The target is an RrF2 family transcriptional regulator from bacteria.

Target sequence: MQITRTEEYALRGLVFLARQPPEKVTLVSEISKEQKIPEAFLAKIFQRLSKAGLLRSIRGANGGFSLGRPANRITMKEVMEALEGPIGLSRCLVREGECEEEAVCPLHPIWEELQHRFVEVLDGTTVEDLAKRMVRDGRRGRG

Starting minibinder sequence: NLPNLGMTREEMVRALRELLRRAPEDKTEIREYNKAAIESVEDGDPWRSIYKLLKEFYAVPRRLGDEFQARGVRILVEVAEYKAEEEEAANQ

A model of the two together, with the target as the first chain:
């Protein structure tokens, strides 16, 4: 499994917003420039996050985006699922019946356990946690 | 014989879906941009916005050397530009 470009850009955008003053409304163009993310693509990503309640969209000349919930209430799991749907590590876990030998497959329980642990990590990691890690590491991080 | 390229939103989505079906599964960036373009058209975004997104999309198959995808997206860029100019003229 690989993090998609959409997920990468979404998380980078959310972390950028988490570092802004809590009520600041930020233009997509500003995030695009600072994070080097294609602007039109980021705009569509942010619209999807807004529909999921993770961002608040404000229209007009002074429009833009702010976080829809506090950064410590937005998990990586929520972000990834808003963009790509339920998380799956292997075909056996995503498509019932793809592994005709599921009942006797020695790998299936291992994939289930790994997926469970992966999902637990994502659910336990917030946008605030990511933003704090960048601050703790100082100028070495990419923001 | 040059059609006006008066492509409707439904026709644009159909063209994008055909490109998506033909996109290699391992070229995830191409597929992600394609899906974003479909969403933009289905959401009723202004044609100028669709055009800008397709221009960003077009750079991807060019960079990856996917000639089929690049040609397909280029055509849609030209269509979206035409539609954007038409829409903007109608709003003056």
């Amino acid at each position: 499994m690989q993090i998609t470009r959409t997920e990468e850009y979404a998380l980078r955008g959310l972390v950028f917003l988490a570092r802004q003053p809590p009520e600041k409304v930020t233009l997509v163009s500003e995030i695009s420039k600072e994070q080097k993310i294609p602007e039109a693509f980021l705009a569509k990503i942010f619209q999807r996050l807004s529909k999921a309640g993770l961002l608040r969209s404000i229209r007009g000349a002074n429009g833009g985006f702010s976080l829809g919930r506090p950064a410590n209430r937005i998990t990586m799991k929520e972000v990834m699922e808003a963009l790509e749907g339920p998380i799956g590590l292997s075909r056996c876990l995503v498509r019932e019946g793809e592994c005709e030998e599921e009942a006797v497959c020695p790998l299936h329980p291992i994939w289930e356990e790994l997926q469970h642990r992966f999902v637990e990590v994502l659910d336990g990691t917030t946008v605030e946690d990511l933003a704090k890690r960048m601050v703790r590491d100082g100028r070495r991080g990419r923001g | 014989n040059l059609p006006n390229l008066g492509m409707t939103r439904e026709e644009m989505v159909r063209a994008l879906r055909e490109l998506l079906r033909r996109a290699p599964e391992d070229k995830t960036e191409i597929r992600e941009y394609n899906k974003a373009a479909i969403e933009s058209v289905e959401d009723g975004d202004p044609w100028r916005s669709i055009y800008k997104l397709l221009k960003e999309f077009y750079a991807v198959p060019r960079r990856l050397g996917d000639e089929f995808q690049a040609r397909g997206v280029r055509i849609l860029v030209e269509v979206a530009e035409y539609k954007a100019e038409e829409e903007e003229a109608a709003n003056q």

All structures and binding outcomes described here are computed predictions, and none comes from an assay.

Modeling suggests that, upon p.Glu29Asp, p.Tyr33Val and p.Ser40Thr, the binder loses affinity for the target. These replacements in its third helix shorten an acid, remove an aromatic ring and introduce β-branched side chains, which generally suit helices poorly. Neither design can be placed reliably on the target, so contacts offer no explanation. The starting design remains the template, the best design so far and the basis of the next mutant.

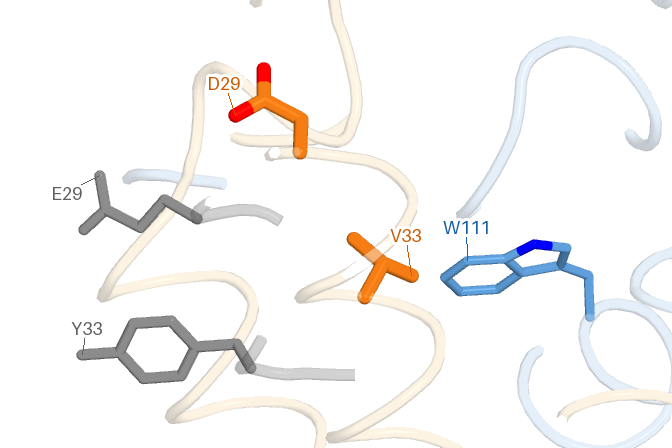
Replacements p.Tyr33Val and p.Glu29Asp with target Trp111, the old binder laid onto the new pose; old side chains are gray, new ones orange and target residues blue. Each close-up shows one of several predicted models, with close polar atoms joined by dashes; the discussion ignores those that don't recur across predictions.

Computed against the template, the combination of p.Glu32Tyr, p.Leu53Met and p.Glu56Leu is negative for binding. The mutant gives up an acid in each of helices 3 and 4 and takes a more flexible hydrophobic residue at position 53. Its placement is again uncertain, and the loss cannot be traced to any contact.

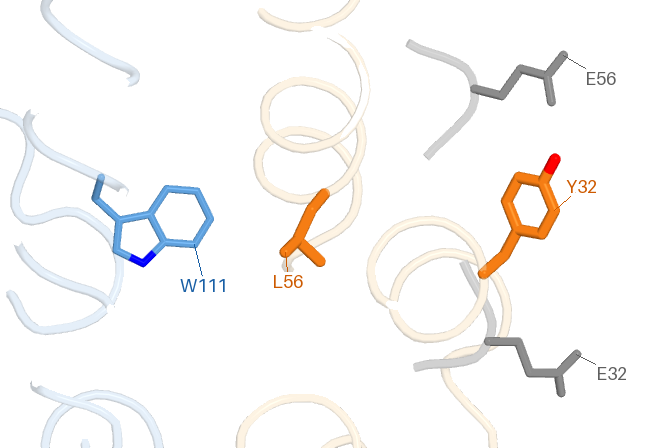
Replacements p.Glu56Leu and p.Glu32Tyr with target Trp111, the old binder laid onto the new pose.

With p.Ala36Leu, the predicted association with the target seems to improve greatly. The binder now adopts a well-defined pose, in which Leu36 of helix 3 rests against target Phe41 and Lys44. Leucine plausibly reaches the aromatic ring and the aliphatic stem of the lysine, a nonpolar surface that the methyl group of alanine would cover poorly. This mutant becomes the template.

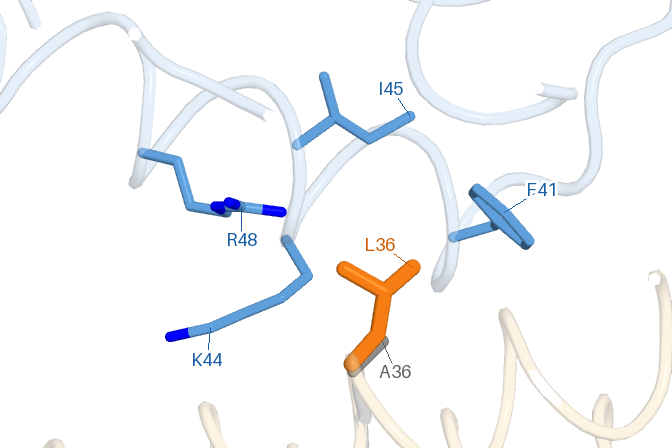
Replacement p.Ala36Leu with target Phe41, Lys44, Ile45 and Arg48.

Per the model, binding after p.Glu32Tyr moves sharply downward relative to the template. Binder Glu32, in helix 3, lies against target Thr4, Arg5 and Phe41, forms a salt bridge with Arg5, and hydrogen-bonds to Thr6 and to the backbone of Arg5 and Thr6. A bulky, neutral tyrosine presumably cannot reproduce this network. Although it removes a negative charge close to target Glu84, the mutant has no dependable pose.

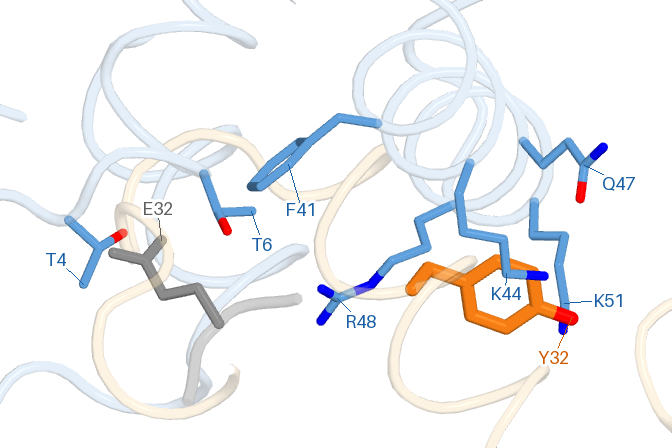
Replacement p.Glu32Tyr overlaid on the template's pose, with target residues including Thr4, Thr6 and Phe41.

For the mutant carrying p.Ala23Val, p.Glu39Leu and p.Ser49Met, binding is predicted to deteriorate severely. Binder Ala23, in a loop, and Ser49, in helix 4, have no persistent partner on the target, whereas Glu39 of helix 3 touches target Lys44 and pairs with Arg48. Leucine cannot form that salt bridge, but the other replacements could equally disturb the binder's own structure. With the mutant's placement unresolved, the cause remains open.

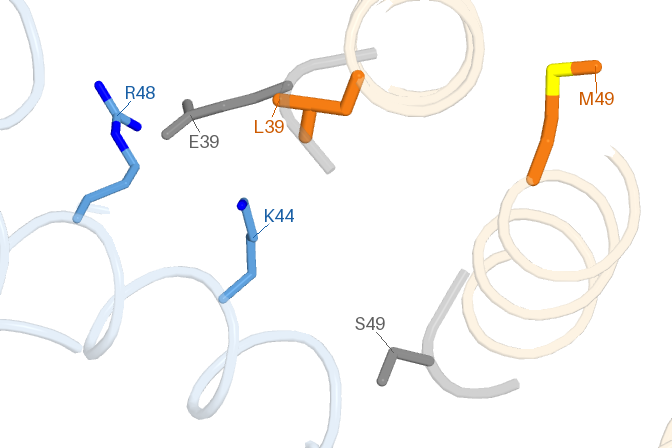
Replacements p.Glu39Leu and p.Ser49Met overlaid on the template's pose, with target Lys44 and Arg48.

The replacement p.Asp43Gln is predicted to be strongly unfavorable for binding. In the template, Asp43 of helix 3 forms salt bridges with target Lys44 and Lys51. Glutamine can still hydrogen-bond but carries no charge, and the mutant no longer docks convincingly. This suggests that polarity alone is insufficient beside these lysines.

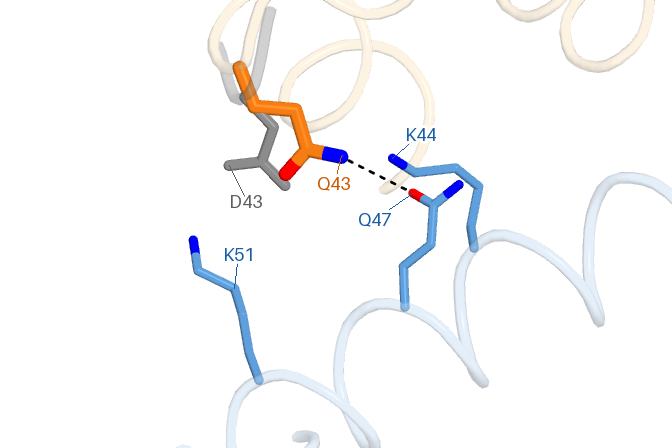
Replacement p.Asp43Gln with target Lys44, Gln47 and Lys51.

Modeling suggests that, upon p.Glu29Tyr, p.Glu32Ser and p.Leu36Met in helix 3, the binder loses much of its affinity. Tyr29 gives up a salt bridge with target Arg5, although it lies against Arg5, Tyr9 and Phe41 and hydrogen-bonds to Tyr9. Met36 extends the leucine's contacts to target Thr6, Ile45 and Arg48. Ser32, however, touches only target Phe41, and binder Thr28 loses its hydrogen bond to Arg5. The added packing may fail to compensate for the lost polar network, though the individual effects cannot be separated.

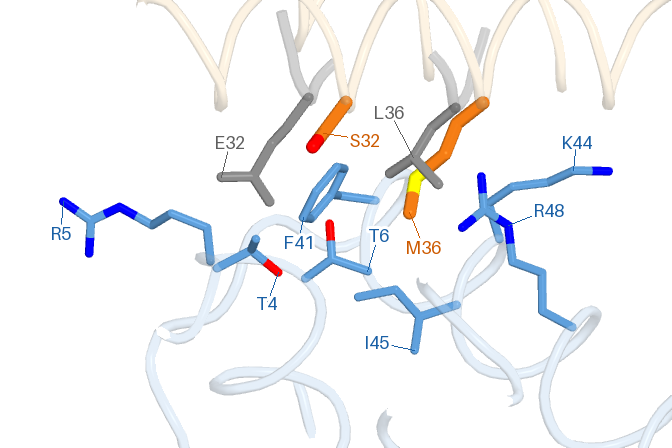
Replacements p.Glu32Ser and p.Leu36Met with target residues including Arg5, Thr6, Phe41 and Lys44.

Computed against the template, p.Leu36Phe is essentially flat for binding. The ring keeps the contacts with target Phe41 and Lys44 and also reaches Thr6, Ile45 and Arg48. Meanwhile, binder Arg63 approaches the like-charged target Arg5, Thr28 loses its hydrogen bond to that arginine, and binder Glu39 ceases to rest on target Arg48. These gains and costs may cancel, and the template keeps its leucine.

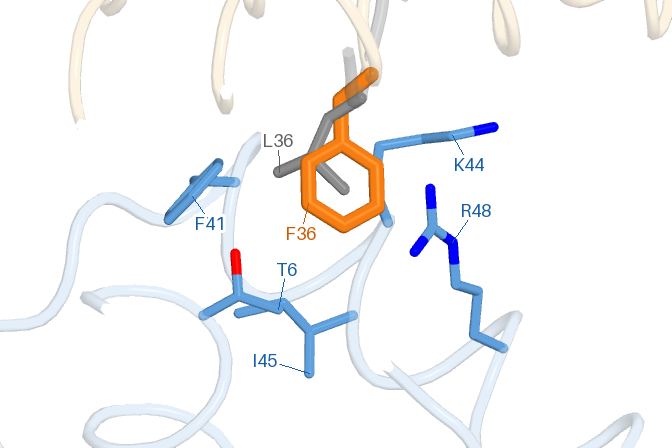
Replacement p.Leu36Phe with target Thr6, Phe41, Lys44, Ile45 and Arg48.

With p.Glu32Asp, p.Leu36Asp and p.Asp43Tyr, the modeled association seems to deteriorate greatly, and no reliable pose remains. Each replacement has a plausible cost. The shorter acid at position 32 may not reach the backbone of target Arg5 and Thr6, Asp36 puts a charge where leucine covers target Phe41, and Tyr43 cannot form salt bridges with target Lys44 and Lys51.

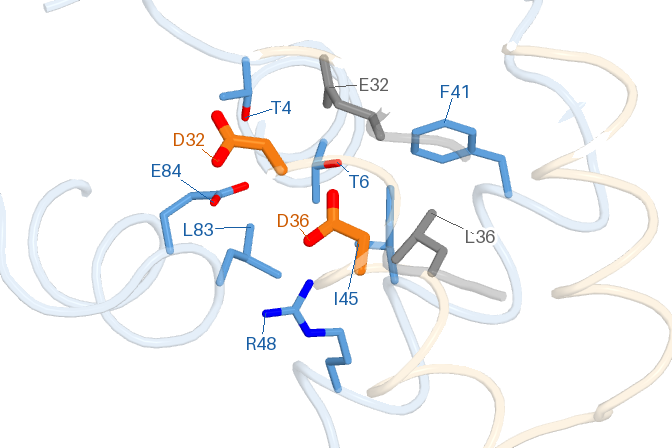
Replacements p.Glu32Asp and p.Leu36Asp overlaid on the template's pose, with target residues including Thr4, Thr6, Phe41 and Ile45.

Per the model, binding after p.Asp45Trp moves steeply downward. Binder Asp45, in the loop between helices 3 and 4, forms a salt bridge with target Lys44. Tryptophan instead lies across target Ala43, Lys44 and Gln47 and hydrogen-bonds to Gln47. The binder also loses the Thr28 hydrogen bond and the packing of its Glu39 against target Arg48. Charge pairing appears to be worth more here than a broader contact surface.

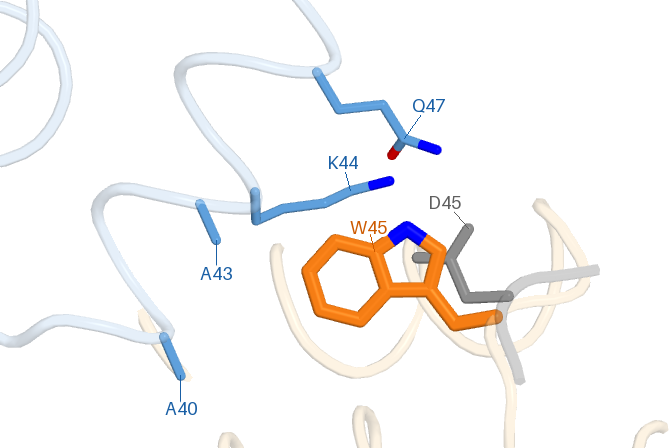
Replacement p.Asp45Trp with target Ala40, Ala43, Lys44 and Gln47.

For the p.Leu36Ile mutant, binding probably deteriorates, according to the model. Isoleucine touches the same target residues, Phe41 and Lys44, while binder Leu53 gains contact with Phe41. The Thr28 hydrogen bond disappears, but it does so without net penalty in p.Leu36Phe, so the contacts explain little. The β-branched side chain may fit the surface, or helix 3 itself, less well than leucine.

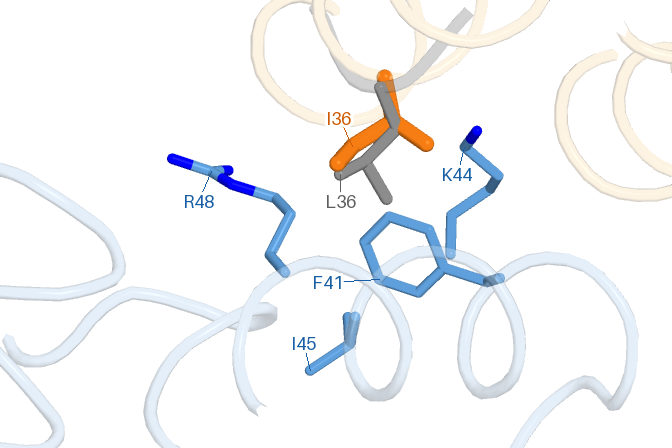
Replacement p.Leu36Ile with target Phe41, Lys44, Ile45 and Arg48.

Together, p.Thr28Trp, p.Ser40Asp and p.Glu56Trp are predicted to be highly unfavorable for binding. In the template, Thr28 hydrogen-bonds to target Arg5 and Ser40 sits against target Lys44. Glu56, in helix 4, contacts target Pro38 and Ala40 and hydrogen-bonds to the backbone of target Glu39, Ala40 and Phe41. These residues begin a helix, where exposed amide groups suit a carboxylate. Tryptophan cannot supply such a cap, which may contribute, although the mutant's pose is uncertain and no replacement is isolated.

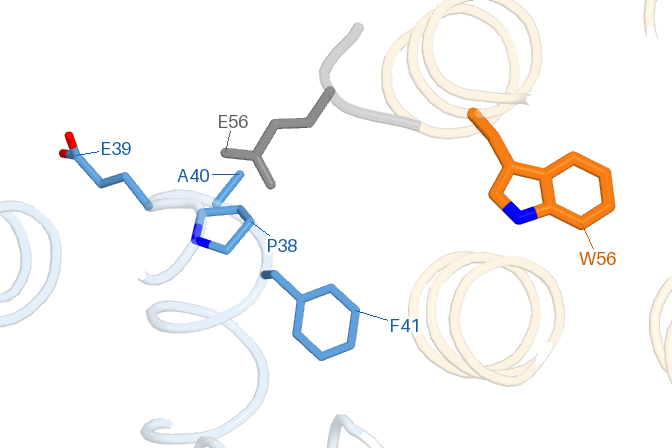
Replacement p.Glu56Trp overlaid on the template's pose, with target Pro38, Glu39, Ala40 and Phe41.

Modeling suggests that, upon p.Leu53Phe, the binder suffers a large loss of affinity. Leu53 of helix 4 rests on target Ala40, and phenylalanine extends this contact to target Phe41 and Lys44. Since no interaction is lost, the contacts alone do not account for the result. One possibility is that the rigid ring crowds a region already occupied by binder Leu36.

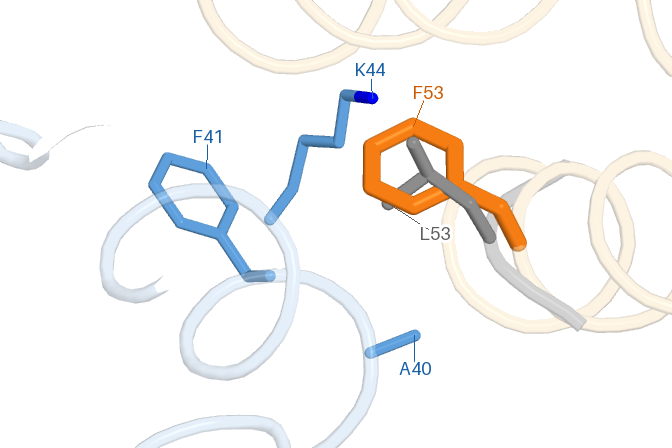
Replacement p.Leu53Phe with target Ala40, Phe41 and Lys44.

Computed against the template, p.Asp45Tyr is strongly negative for binding. The binder's loop loses the charge that pairs with target Lys44, and the mutant cannot be positioned with confidence. As with tryptophan, an aromatic side chain able to hydrogen-bond appears to be a poor substitute for the carboxylate.

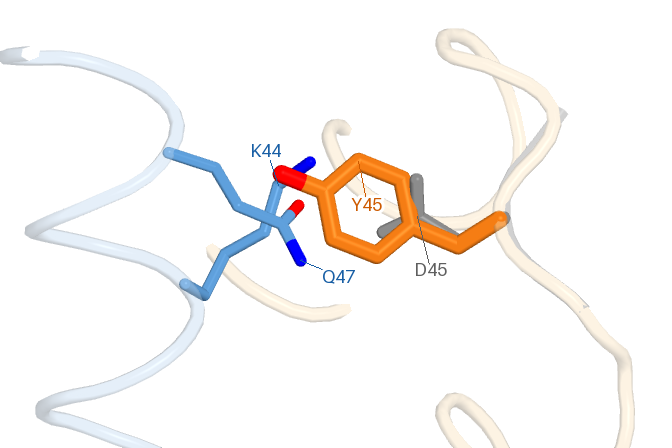
Replacement p.Asp45Tyr overlaid on the template's pose, with target Lys44 and Gln47.

With p.Asp45Leu, the predicted association seems to deteriorate severely, and the pose becomes uncertain. Leucine is smaller than the aromatic residues but equally unable to form a salt bridge with target Lys44. The missing charge is the simplest explanation common to all three mutants, although aspartate may also help to shape the loop.

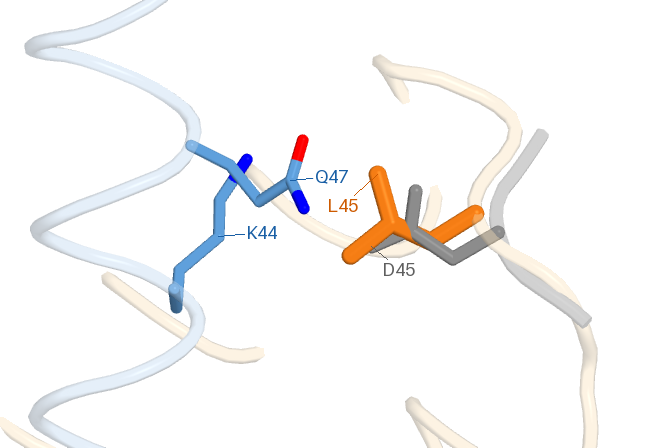
Replacement p.Asp45Leu with target Lys44 and Gln47.

Per the model, binding after p.Glu29Ile falls far below that of the template. Binder Glu29, early in helix 3, lies along target Arg5 and forms a salt bridge with it, whereas the mutant finds no trustworthy pose. The cost could come from the lost charge or from exchanging a long, flexible side chain for a β-branched one, so the salt bridge itself need not be essential.

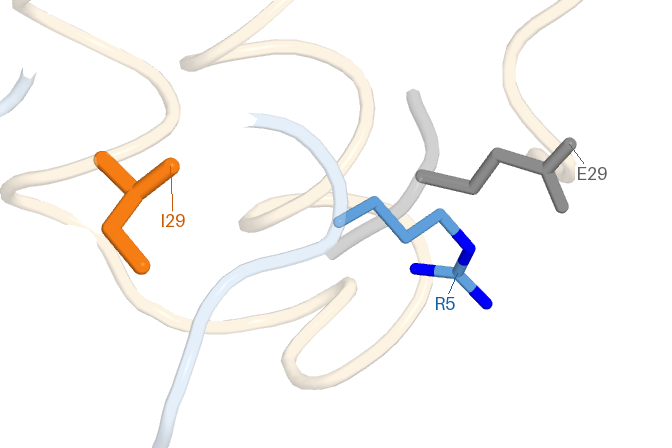
Replacement p.Glu29Ile overlaid on the template's pose, with target Arg5.

For the mutant combining p.Glu29Asn, p.Glu39Lys and p.Leu53Ile, binding is expected to deteriorate greatly. The replacements remove the acid facing target Arg5, reverse the charge facing target Lys44 and Arg48, and reshape the side chain on target Ala40. Repulsion between binder Lys39 and this basic patch is plausible, but there is no settled pose to confirm it, and the other changes may contribute.

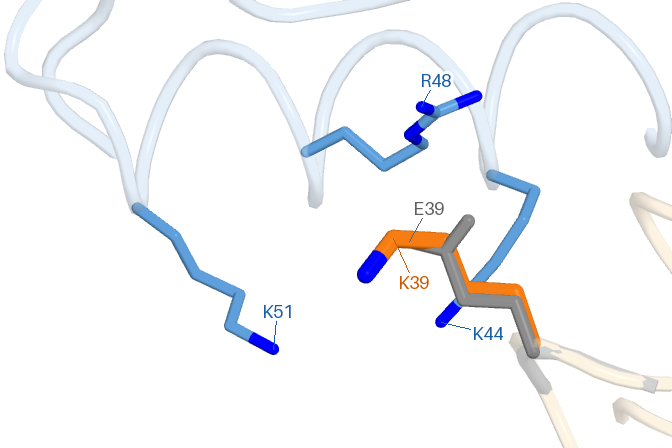
Replacement p.Glu39Lys overlaid on the template's pose, with target Lys44, Arg48 and Lys51.

The combination of p.Asn34Leu, p.Glu39Leu and p.Leu64Ile is predicted to be favorable for binding. Binder Leu39 still lies against target Lys44 and Arg48, and binder Asp43 takes over the salt bridge with Arg48. Positions 34, in helix 3, and 64, in helix 4, make no lasting target contact before or after, and may act through the binder's fold. Target Arg5 loses its hydrogen bond with Thr28 and its salt bridge with Glu29, while binder Glu32 is no longer close to the like-charged target Glu84. No single replacement can be credited, particularly as p.Glu39Leu also occurs in an earlier, much poorer mutant. All three enter the template.

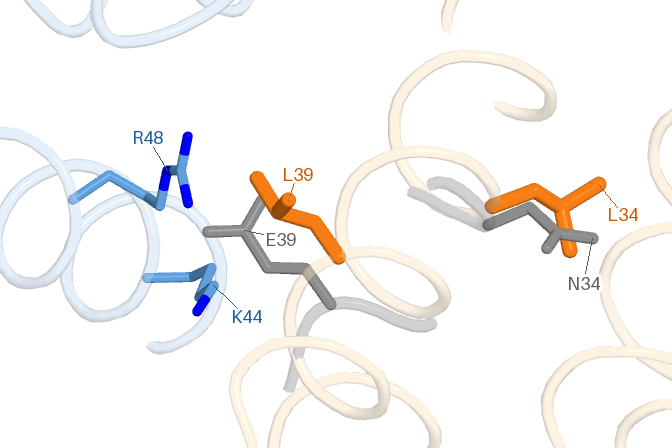
Replacements p.Glu39Leu and p.Asn34Leu with target Lys44 and Arg48.

Modeling suggests that, upon p.Pro61Ala, the binder gains affinity for the target. Neither residue engages the target consistently, so contacts do not explain the gain. Position 61 lies within helix 4, where proline interrupts backbone hydrogen bonding, and alanine may steady the helix that presents binder Leu53 and Glu56. The replacement is retained.

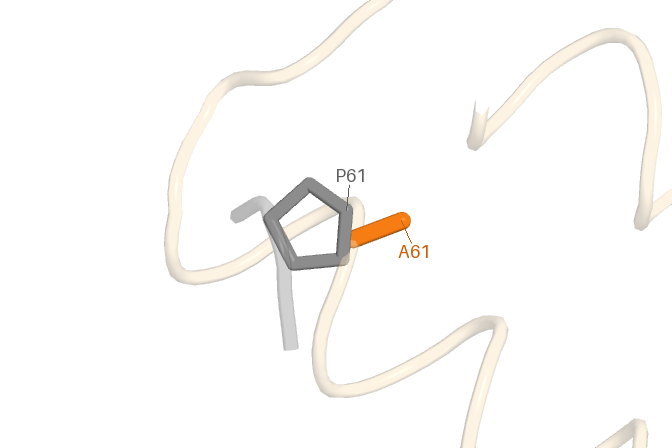
Replacement p.Pro61Ala, with no target residue near enough to be drawn.

The best design overall carries p.Asn34Leu, p.Ala36Leu, p.Glu39Leu, p.Pro61Ala and p.Leu64Ile. It has a confidently modeled interface and is predicted to bind far better than the starting design.

Final minibinder sequence: NLPNLGMTREEMVRALRELLRRAPEDKTEIREYLKLAILSVEDGDPWRSIYKLLKEFYAVARRIGDEFQARGVRILVEVAEYKAEEEEAANQ

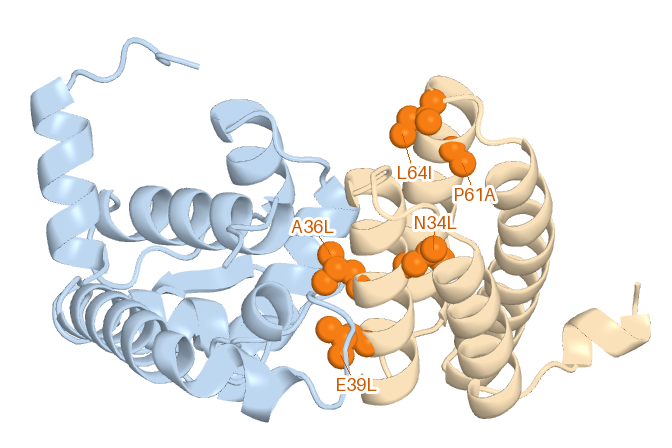
The final complex, with the target in pale blue, the binder in pale orange and side chains that differ from the start as orange spheres.

For this target, the predictions favor a compact hydrophobic center surrounded by acidic side chains. At the center, binder Leu36 covers target Phe41 and Lys44; phenylalanine serves about as well, isoleucine less well and alanine far less well. Binder Leu53 meets target Ala40 and Lys44 and is much preferred to phenylalanine. Binder Tyr33, Ser40 and Leu39 complete the packing against target Phe41, Lys44 and Arg48, respectively, although none is varied alone.

Around this center, the predictions favor binder Glu32 against target Arg5 and Thr6, with binder Glu29 alongside Arg5. They also favor binder Asp43 paired with target Lys44, Arg48 and Lys51, and binder Asp45 paired with Lys44. Binder Glu56 appears to cap the target helix at Glu39 to Phe41, though its contribution is not isolated. Away from the interface, alanine is preferred to proline at binder position 61. The changes to avoid, on these predictions, are neutral or hydrophobic replacements for the acids at binder positions 29, 32, 43 and 45, a very small or β-branched residue at 36, and extra bulk at 45 or 53, even where it touches more of the target.